Binder mutations against a thioesterase-like protein from Actinomycetes

The target is a thioesterase-like protein from Actinomycetes: MTGALSDSPAVTPLHRSVRDEWIDANGHLSEAYYVLVFGEATEHAMAHVGMAPAYRTETGCSLFTVEAHLRYLDQVLPGERLEVRTMVIGVDAKRLLLWHEMTAGGRLRATAEVLGVHVDIPSGRSRPFPDGVRAAAEARLRPVPPAAGRVGRR

The starting binder is: MRLRRYRLRITARRGPLEVTTELILPPSILPPMSEELAELIVRIIVDNPLPEELRQGDIEHEFVQIN

Predicted structure:
């Protein structure tokens, strides 16, 4: 049985089955639940770079999404299995930029470009990532896709 | 015919902590975004990515069509 030992450093795909309560009156996935799944994909990516769920209680810090740009490209139907692939497309001392692609049945359904800022919760101020977190994000850095580039422009 | 885009801006405050998140929501394939849908998105964001401290603070949102 093959496993993660053969993989390069990357964020693994997130897999999610569409739940019945996520379906709107028109019979397909509500736009709100695309956002939910992208939020889960962001947390999944955070774990890959050393910000697992316990990180907040252990360090007093967390990554806060401050900007996101979504594209709803196709509908999602009941019973479909979602896959979200995530790339790190930007990282600096205290910011992380993620690109998410949601597919079902091999066809792209939605994208999200997500900018997070590392924040010390007690003070309310941004803080640099710990070196291990920054290094893990840098190791997973991929080129900015042509469809990205809408978030974090100053 | 021009597809409508929306901005949903969410501000969470508690004590010294204030975080503002801005989502740019492109045209829906389905009927136009409603205030009810915006409120559901706010609940999802607050309940999932925010720390417990902010979830119990003051949450405000602004939902605006931008074209």
């Amino acid at each position: 049985m093959t496993g993660a030992l053969s993989d390069s450093p990357a964020v693994t795909p997130l897999h999610r089955s569409v739940r019945d309560e996520w379906i709107d009156a028109n019979g397909h996935l509500s736009e709100a639940y695309y956002v939910l799944v992208f939020g889960e994909a962001t947390e999944h990516a955070m774990a890959h770079v050393g910000m697992a769920p316990a990180y907040r209680t252990e360090t007093g810090c967390s990554l806060f999404t401050v900007e996101a740009h979504l594209r709803y490209l196709d509908q999602v139907l009941p019973g479909e299995r979602l896959e979200v692939r995530t790339m790190v497309i930007g990282v600096d001392a205290k910011r992380l930029l993620l690109w998410h692609e949601m597919t079902a049945g091999g066809r792209l359904r939605a994208t999200a470009e997500v900018l997070g800022v590392h924040v010390d919760i007690p003070s309310g101020r941004s803080r640099p990532f710990p070196d291990g977190v920054r290094a893990a994000a840098e190791a997973r850095l991929r080129p900015v896709p042509p469809a990205a580039g809408r978030v974090g422009r100053r | 015919m021009r597809l409508r885009r929306y901005r949903l801006r969410i501000t969470a405050r508690r004590g010294p902590l204030e975080v503002t998140t801005e989502l740019i929501l492109p045209p829906s394939i389905l009927p136009p975004m409603s205030e009810e849908l915006a409120e559901l998105i706010v609940r999802i964001i607050v309940d999932n990515p925010l720390p417990e401290e902010l979830r119990q603070g003051d949450i405000e949102h602004e939902f605006v069509q931008i074209n």

Nothing here is measured experimentally; the structures and the effects on binding are all computational predictions.

1. Q: Is the E22D/L30F candidate a stronger binder than the starting design?
A: Yes, it is predicted to be much stronger. In a binder loop, L30 meets only target E31, whereas F30 also reaches Y34, D74 and Q75. On the binder's second strand, D22 keeps the backbone hydrogen bonds to target V66 and A68 without E22's close approach to the negative charge of target E67. Broader packing and reduced repulsion may both help, but their shares cannot be separated. This candidate becomes the current lead.

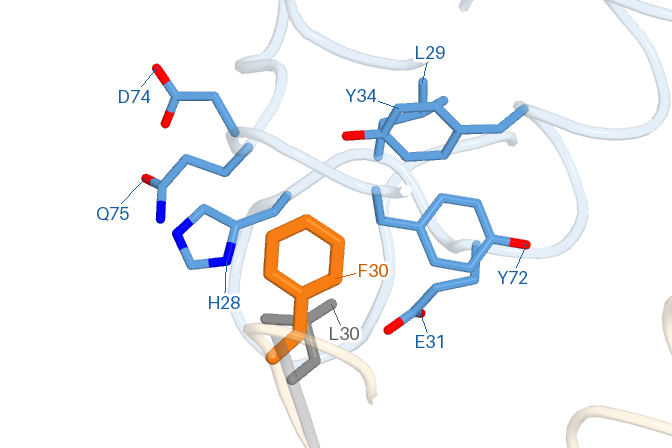
L30F, with the old side chain in gray, the new one in orange and target residues, including E31, Y34, D74 and Q75, in blue. Each close-up shows one of several predicted models, with close polar atoms joined by dashes; the description keeps to bonds found in a majority of the models.

2. Q: Does the R5K candidate gain or lose affinity compared with the current lead?
A: Neither; predicted affinity is conserved. R5, on the binder's first strand, only grazes target H69, and lysine makes no lasting contact, so little seems to be at stake. The mutation is not kept.

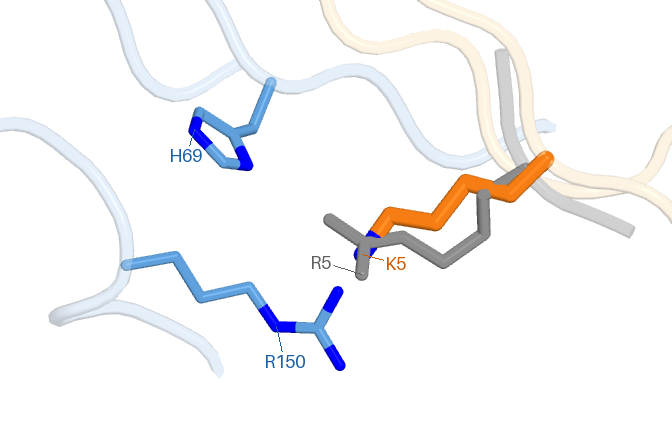
R5K, shown with target H69 and R150.

3. Q: What is the effect of L40Y on binding?
A: Neutral: modelled binding is essentially unaltered. L40, in the binder's first helix, rests on target A32. Tyrosine adds packing and a hydrogen bond with target Y33, but binder F30 loses target E31 and Y34, which may cancel the benefit. L40 stays.

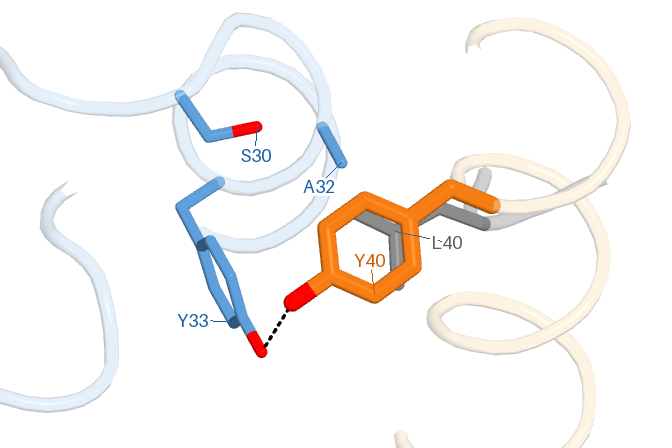
L40Y, shown with target S30, A32 and Y33.

4. Q: Would the P27S candidate bind more weakly than the current lead, or more strongly?
A: Much more strongly, by prediction. P27, on the binder's second strand, has no stable contact, while serine lies against target Y72. Binder L25 and I29 also pick up Y72, and binder P26 trades target R71 for H69. Removing the rigid proline plausibly lets this stretch settle around the target tyrosine. P27S joins the current lead.

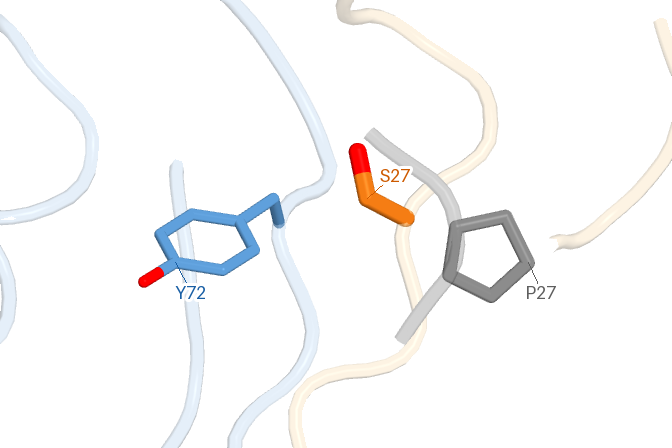
P27S, shown with target Y72.

5. Q: Is T21Y/I29D a gain, a loss or neutral for binding?
A: A large predicted loss. Tyrosine at binder strand position 21 still touches target T65 but lacks threonine's hydrogen bond to its backbone. In the binder loop, aspartate gives up I29's packing against target Y72, L73 and D74, perhaps because a negative charge suits neither the nonpolar surface nor D74. Binder L25 also leaves target L70, and binder M33 leaves target Y72. Either mutation could be responsible, and neither is kept.

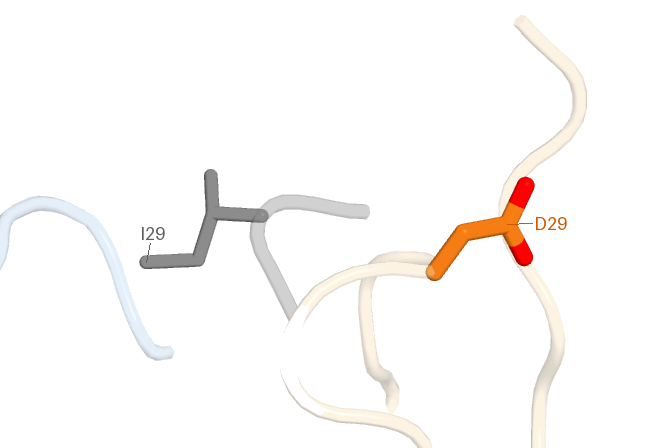
I29D, with the old binder laid onto the new pose.

6. Q: Is binding diminished in the L17Y candidate?
A: Yes, predicted binding is greatly diminished. L17, on the binder's second strand, sits against target F64 and G124. Tyrosine meets S123 and G124 instead, and binder P16 loses target S123. The large, polar-tipped ring may fit this site poorly, and new contacts from binder L40 to target Y33 and binder P51 to target I121 do not compensate. L17 stays.

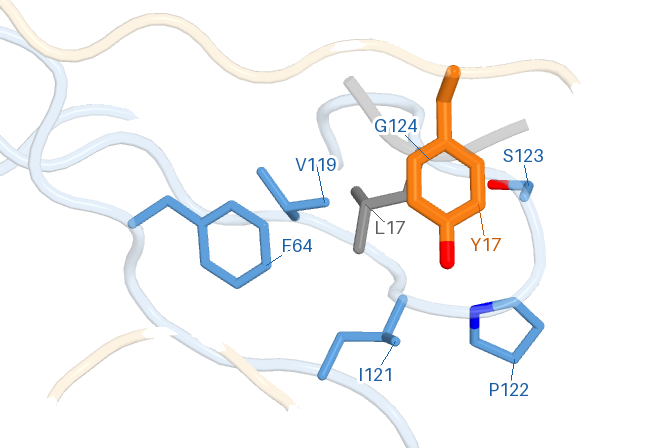
L17Y, shown with target F64, I121, S123 and G124.

7. Q: Is the L25G candidate a stronger binder than the current lead?
A: No, it is predicted to be much weaker. The binder's strand leucine covers target L70 and Y72, whereas glycine hardly reaches Y72. Binder P26 also loses target L70, and binder M33 loses target E31 and Y72. Glycine probably both removes a hydrophobic anchor and loosens the strand. L25 stays.

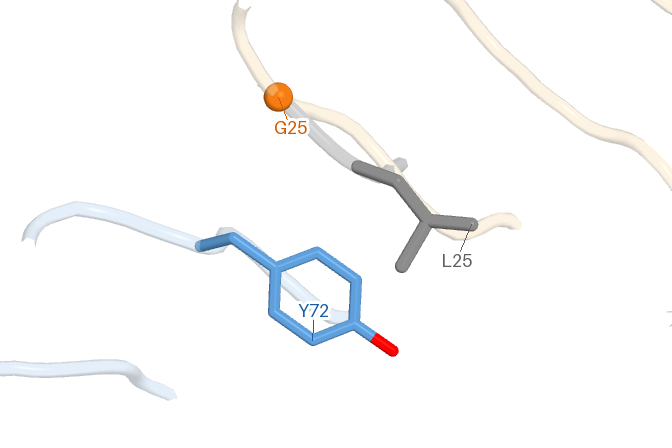
L25G, shown with target Y72 and with the old binder laid onto the new pose.

8. Q: Does the L23Y candidate gain or lose affinity compared with the current lead?
A: Neither; computed affinity is conserved. On the binder strand, L23 only brushes target A68. Tyrosine sits more fully against it, and binder T21 gains target V66. There appears to be room for the ring but little reward for it, so L23 stays.

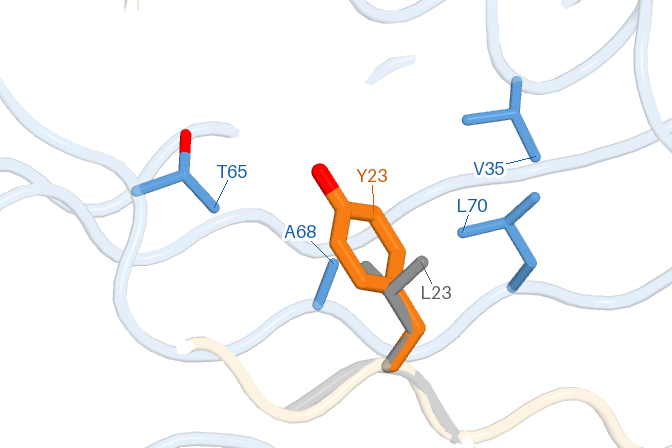
L23Y, shown with target V35, T65, A68 and L70.

9. Q: What is the effect of P26I on binding?
A: Favourable: predicted binding improves. Binder P26 leans on target H69 and L70, while isoleucine forms backbone hydrogen bonds with target L70 and Y72 and lies against R71. Proline has no backbone NH to donate, so replacing it probably extends the pairing between the binder and target strands. Binder L23 also settles against target V35, A68 and L70. P26I joins the current lead.

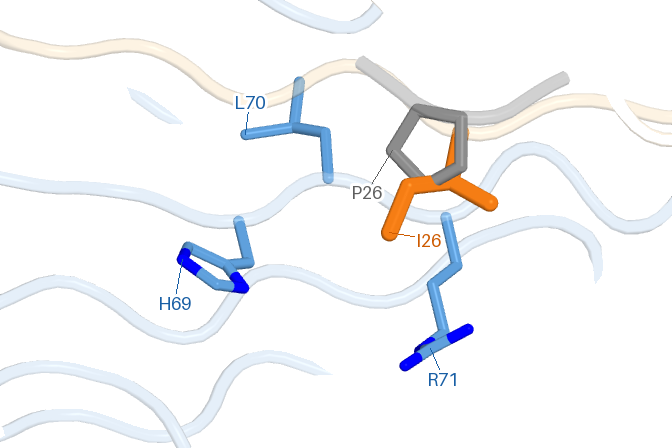
P26I, shown with target H69, L70 and R71.

10. Q: Would the D22E/E39R candidate bind more weakly than the current lead, or more strongly?
A: Probably neither; the predictions are roughly equal. Glutamate at binder position 22 keeps the backbone bonds to target V66 and A68 but again approaches the like charge of E67. Binder helix position 39 makes no lasting contact as either residue. Binder L23 loses target A68 and L70, and binder I29 loses target Q75. The repulsion seems minor, unless E39R masks it. Neither mutation is kept.

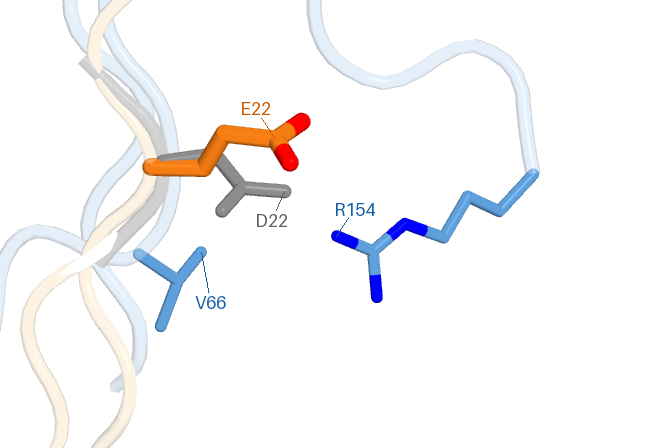
D22E, shown with target V66 and R154.

11. Q: Is N48H a gain, a loss or neutral for binding?
A: Neutral, as modelled. N48, in the loop after the binder's first helix, touches target L36. Histidine keeps that contact and adds target E40, with no evident benefit. N48 stays.

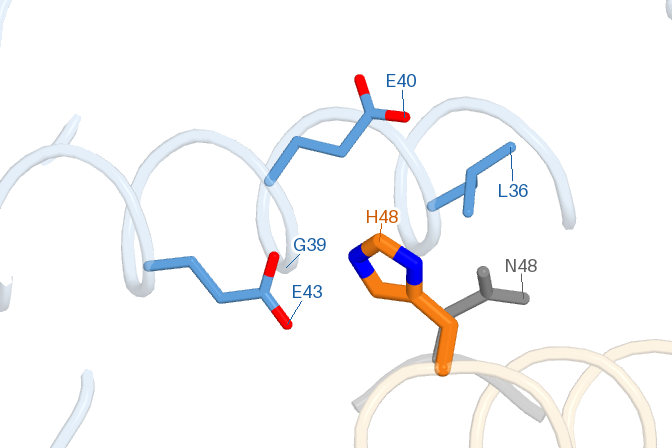
N48H, shown with target L36, G39, E40 and E43.

12. Q: Is binding diminished in the P51I candidate?
A: No, predicted binding is about the same. The binder's loop proline meets target R56, F64 and I121, of which isoleucine retains only F64. Binder L50 gains target E43, while binder N48 loses target L36. The loop seems able to redistribute its contacts at little cost. P51 stays.

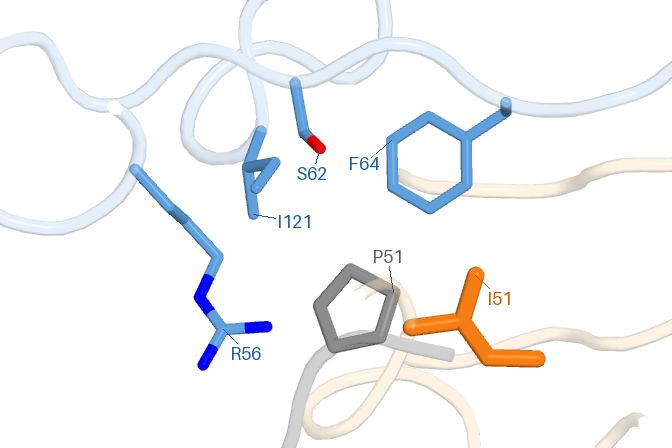
P51I, shown with target R56, S62, F64 and I121.

13. Q: Is the T21H candidate a stronger binder than the current lead?
A: No, it is predicted to be equivalent. On the binder strand, histidine preserves threonine's packing against target T65 and the hydrogen bond to its backbone, and adds a further bond to that residue. Elsewhere, binder R9 comes near target R154, a meeting of positive charges that might offset any gain. T21 stays.

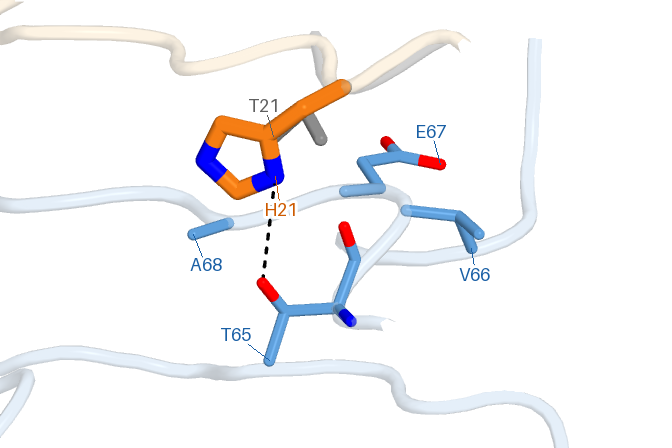
T21H, shown with target T65, V66, E67 and A68.

14. Q: Does the I26L candidate gain or lose affinity compared with the current lead?
A: Neither; affinity is expected to be conserved. Leucine on the binder strand makes the same backbone bonds to target L70 and Y72 and the same contact with R71. This fits the idea that the backbone matters more here than the side chain's exact shape. I26 stays.

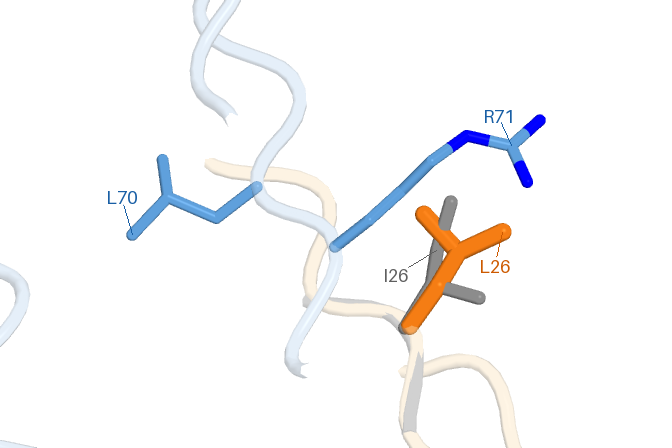
I26L, shown with target L70 and R71.

15. Q: What is the effect of L23P on binding?
A: Unfavourable: predicted binding suffers greatly. Binder L23 nestles against target V35, A68 and L70, whereas proline only skims E67 and A68. Binder T21 loses its hydrogen bond to target T65, binder D22 approaches target E67, and binder L25 forms a new backbone bond with target A68. A proline in mid-strand probably distorts the pairing as well as removing packing. L23 stays.

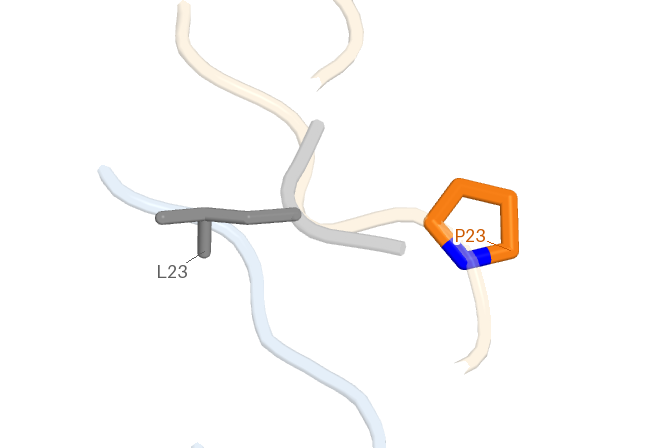
L23P, with the old binder laid onto the new pose.

16. Q: Would the L17I/I45V candidate bind more weakly than the current lead, or more strongly?
A: Probably neither; computed binding is roughly equal. Binder strand position 17 shifts from target F64, I121 and G124 to P122, S123 and G124. In the binder's first helix, the shorter V45 scarcely reaches target V35, against which I45 rests. L17Y also gives up target F64, so that lost contact alone seems not to explain its large drop; tyrosine's bulk or polarity is a likelier cause. Neither mutation is kept.

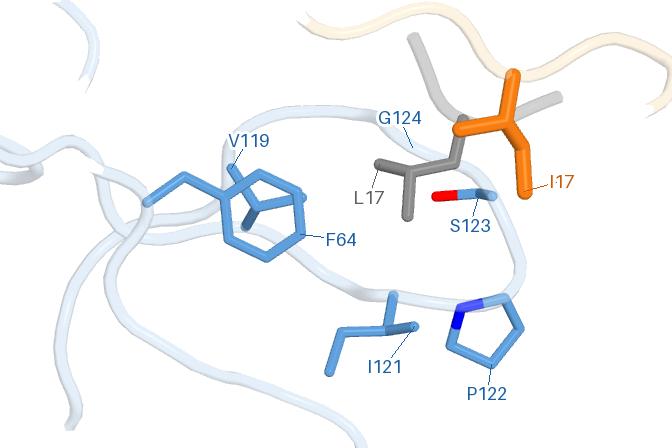
L17I, shown with target F64, I121, P122, S123 and G124.

17. Q: Is V19L a gain, a loss or neutral for binding?
A: Neutral, by prediction. At this binder strand position, valine and leucine both lie against target F64, whose ring appears to accept either aliphatic partner. Contacts lost elsewhere, including binder L17 with target G124, carry no evident cost. V19 stays.

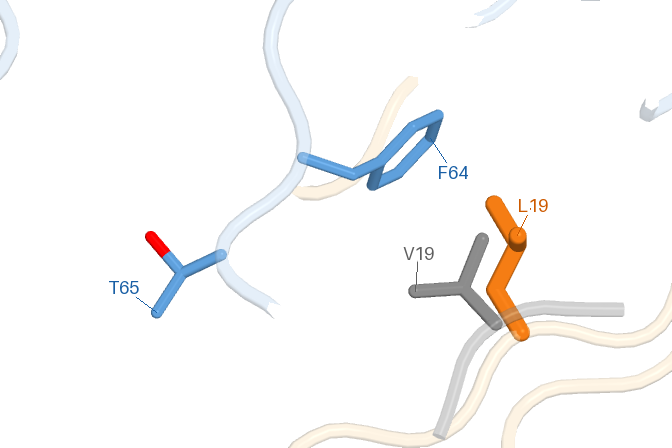
V19L, shown with target F64 and T65.

18. Q: Is binding diminished in the I26V candidate?
A: No, modelled binding holds level. Valine retains the binder strand's backbone bonds to target L70 and Y72 and its contact with R71, although binder L23 loses target L70. Isoleucine, leucine and valine all offer the backbone NH that proline lacks, which may be why they fare alike. I26 stays.

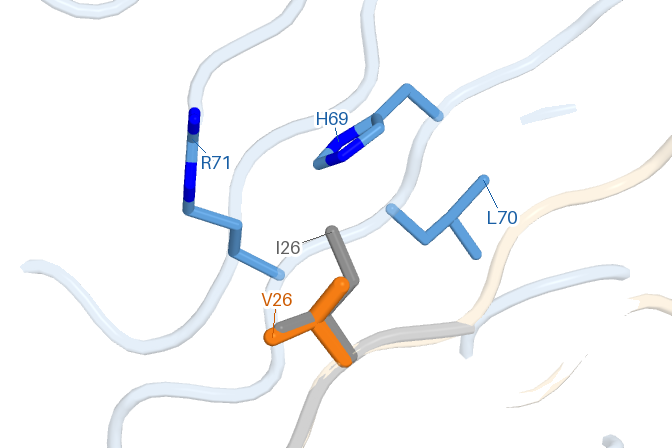
I26V, shown with target H69, L70 and R71.

19. Q: Is the F30L/L37S candidate a stronger binder than the current lead?
A: No, it is predicted to be weaker. Binder F30 spans target E31, Y34, Y72 and Q75, while leucine only grazes Q75. In the binder's first helix, serine keeps little of L37's contact with target E31 and A32. Binder S28 gains hydrogen bonds to target Y72, but binder L23 and I29 lose some packing. Reduced nonpolar contact is the likely cause, though neither mutation is tested alone. Neither is kept.

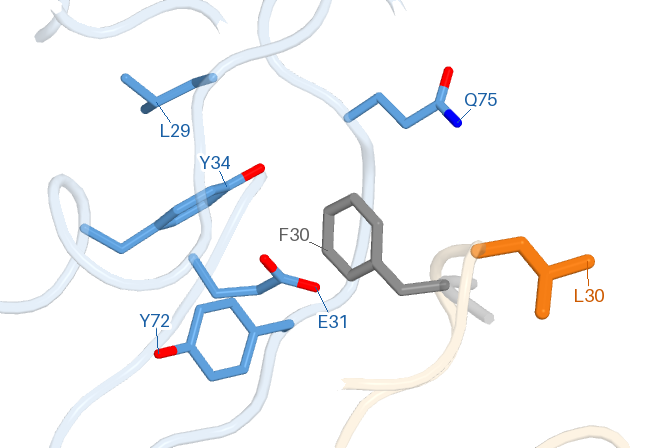
F30L, shown with target E31, Y34, Y72 and Q75.

The best design overall carries E22D/P26I/P27S/L30F. It is predicted to bind far better than the start, with a confidently modelled interface.

Its sequence is: MRLRRYRLRITARRGPLEVTTDLILISSIFPPMSEELAELIVRIIVDNPLPEELRQGDIEHEFVQIN

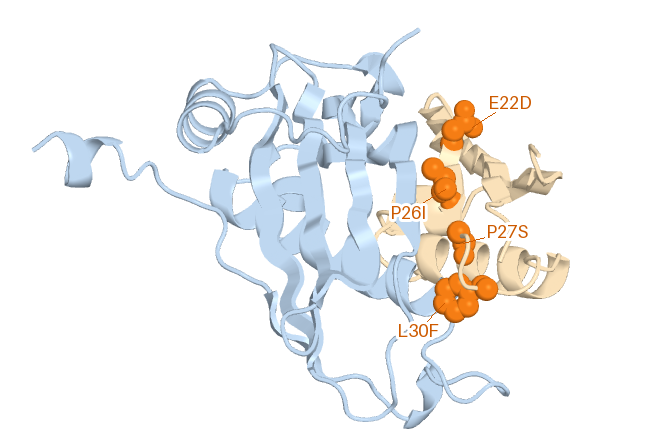
The whole final complex, with the target in pale blue, the binder in pale orange and the side chains that differ from the start as orange spheres.

Against this target, the predictions favour a binder strand that pairs backbone to backbone with target V66, A68, L70 and Y72 through binder positions 22, 24 and 26. Isoleucine, leucine and valine serve equally at 26, and serine does much better than proline at 27. Aspartate at 22 avoids the charge of target E67, though its separate benefit is unproven. Position 21 accepts threonine or histidine, both of which hydrogen-bond to target T65.

The predictions also favour hydrophobic side chains around that strand. The clearest case is binder L25, against target L70 and Y72. Binder I29 and F30 cover the area around target Y72 and Q75, and binder L37 meets target E31 and A32, although the evidence for these comes from paired mutations. Aliphatic residues suit binder positions 17 and 19, near target F64. Binder I41 and I44 rest on the target helix around A32 but are untested.

The changes to avoid, by these predictions, are proline at binder positions 23, 26 or 27, glycine at 25, tyrosine at 17, and the combinations T21Y/I29D and F30L/L37S. Extra contacts alone, as with L40Y or N48H, do not ensure better predicted binding.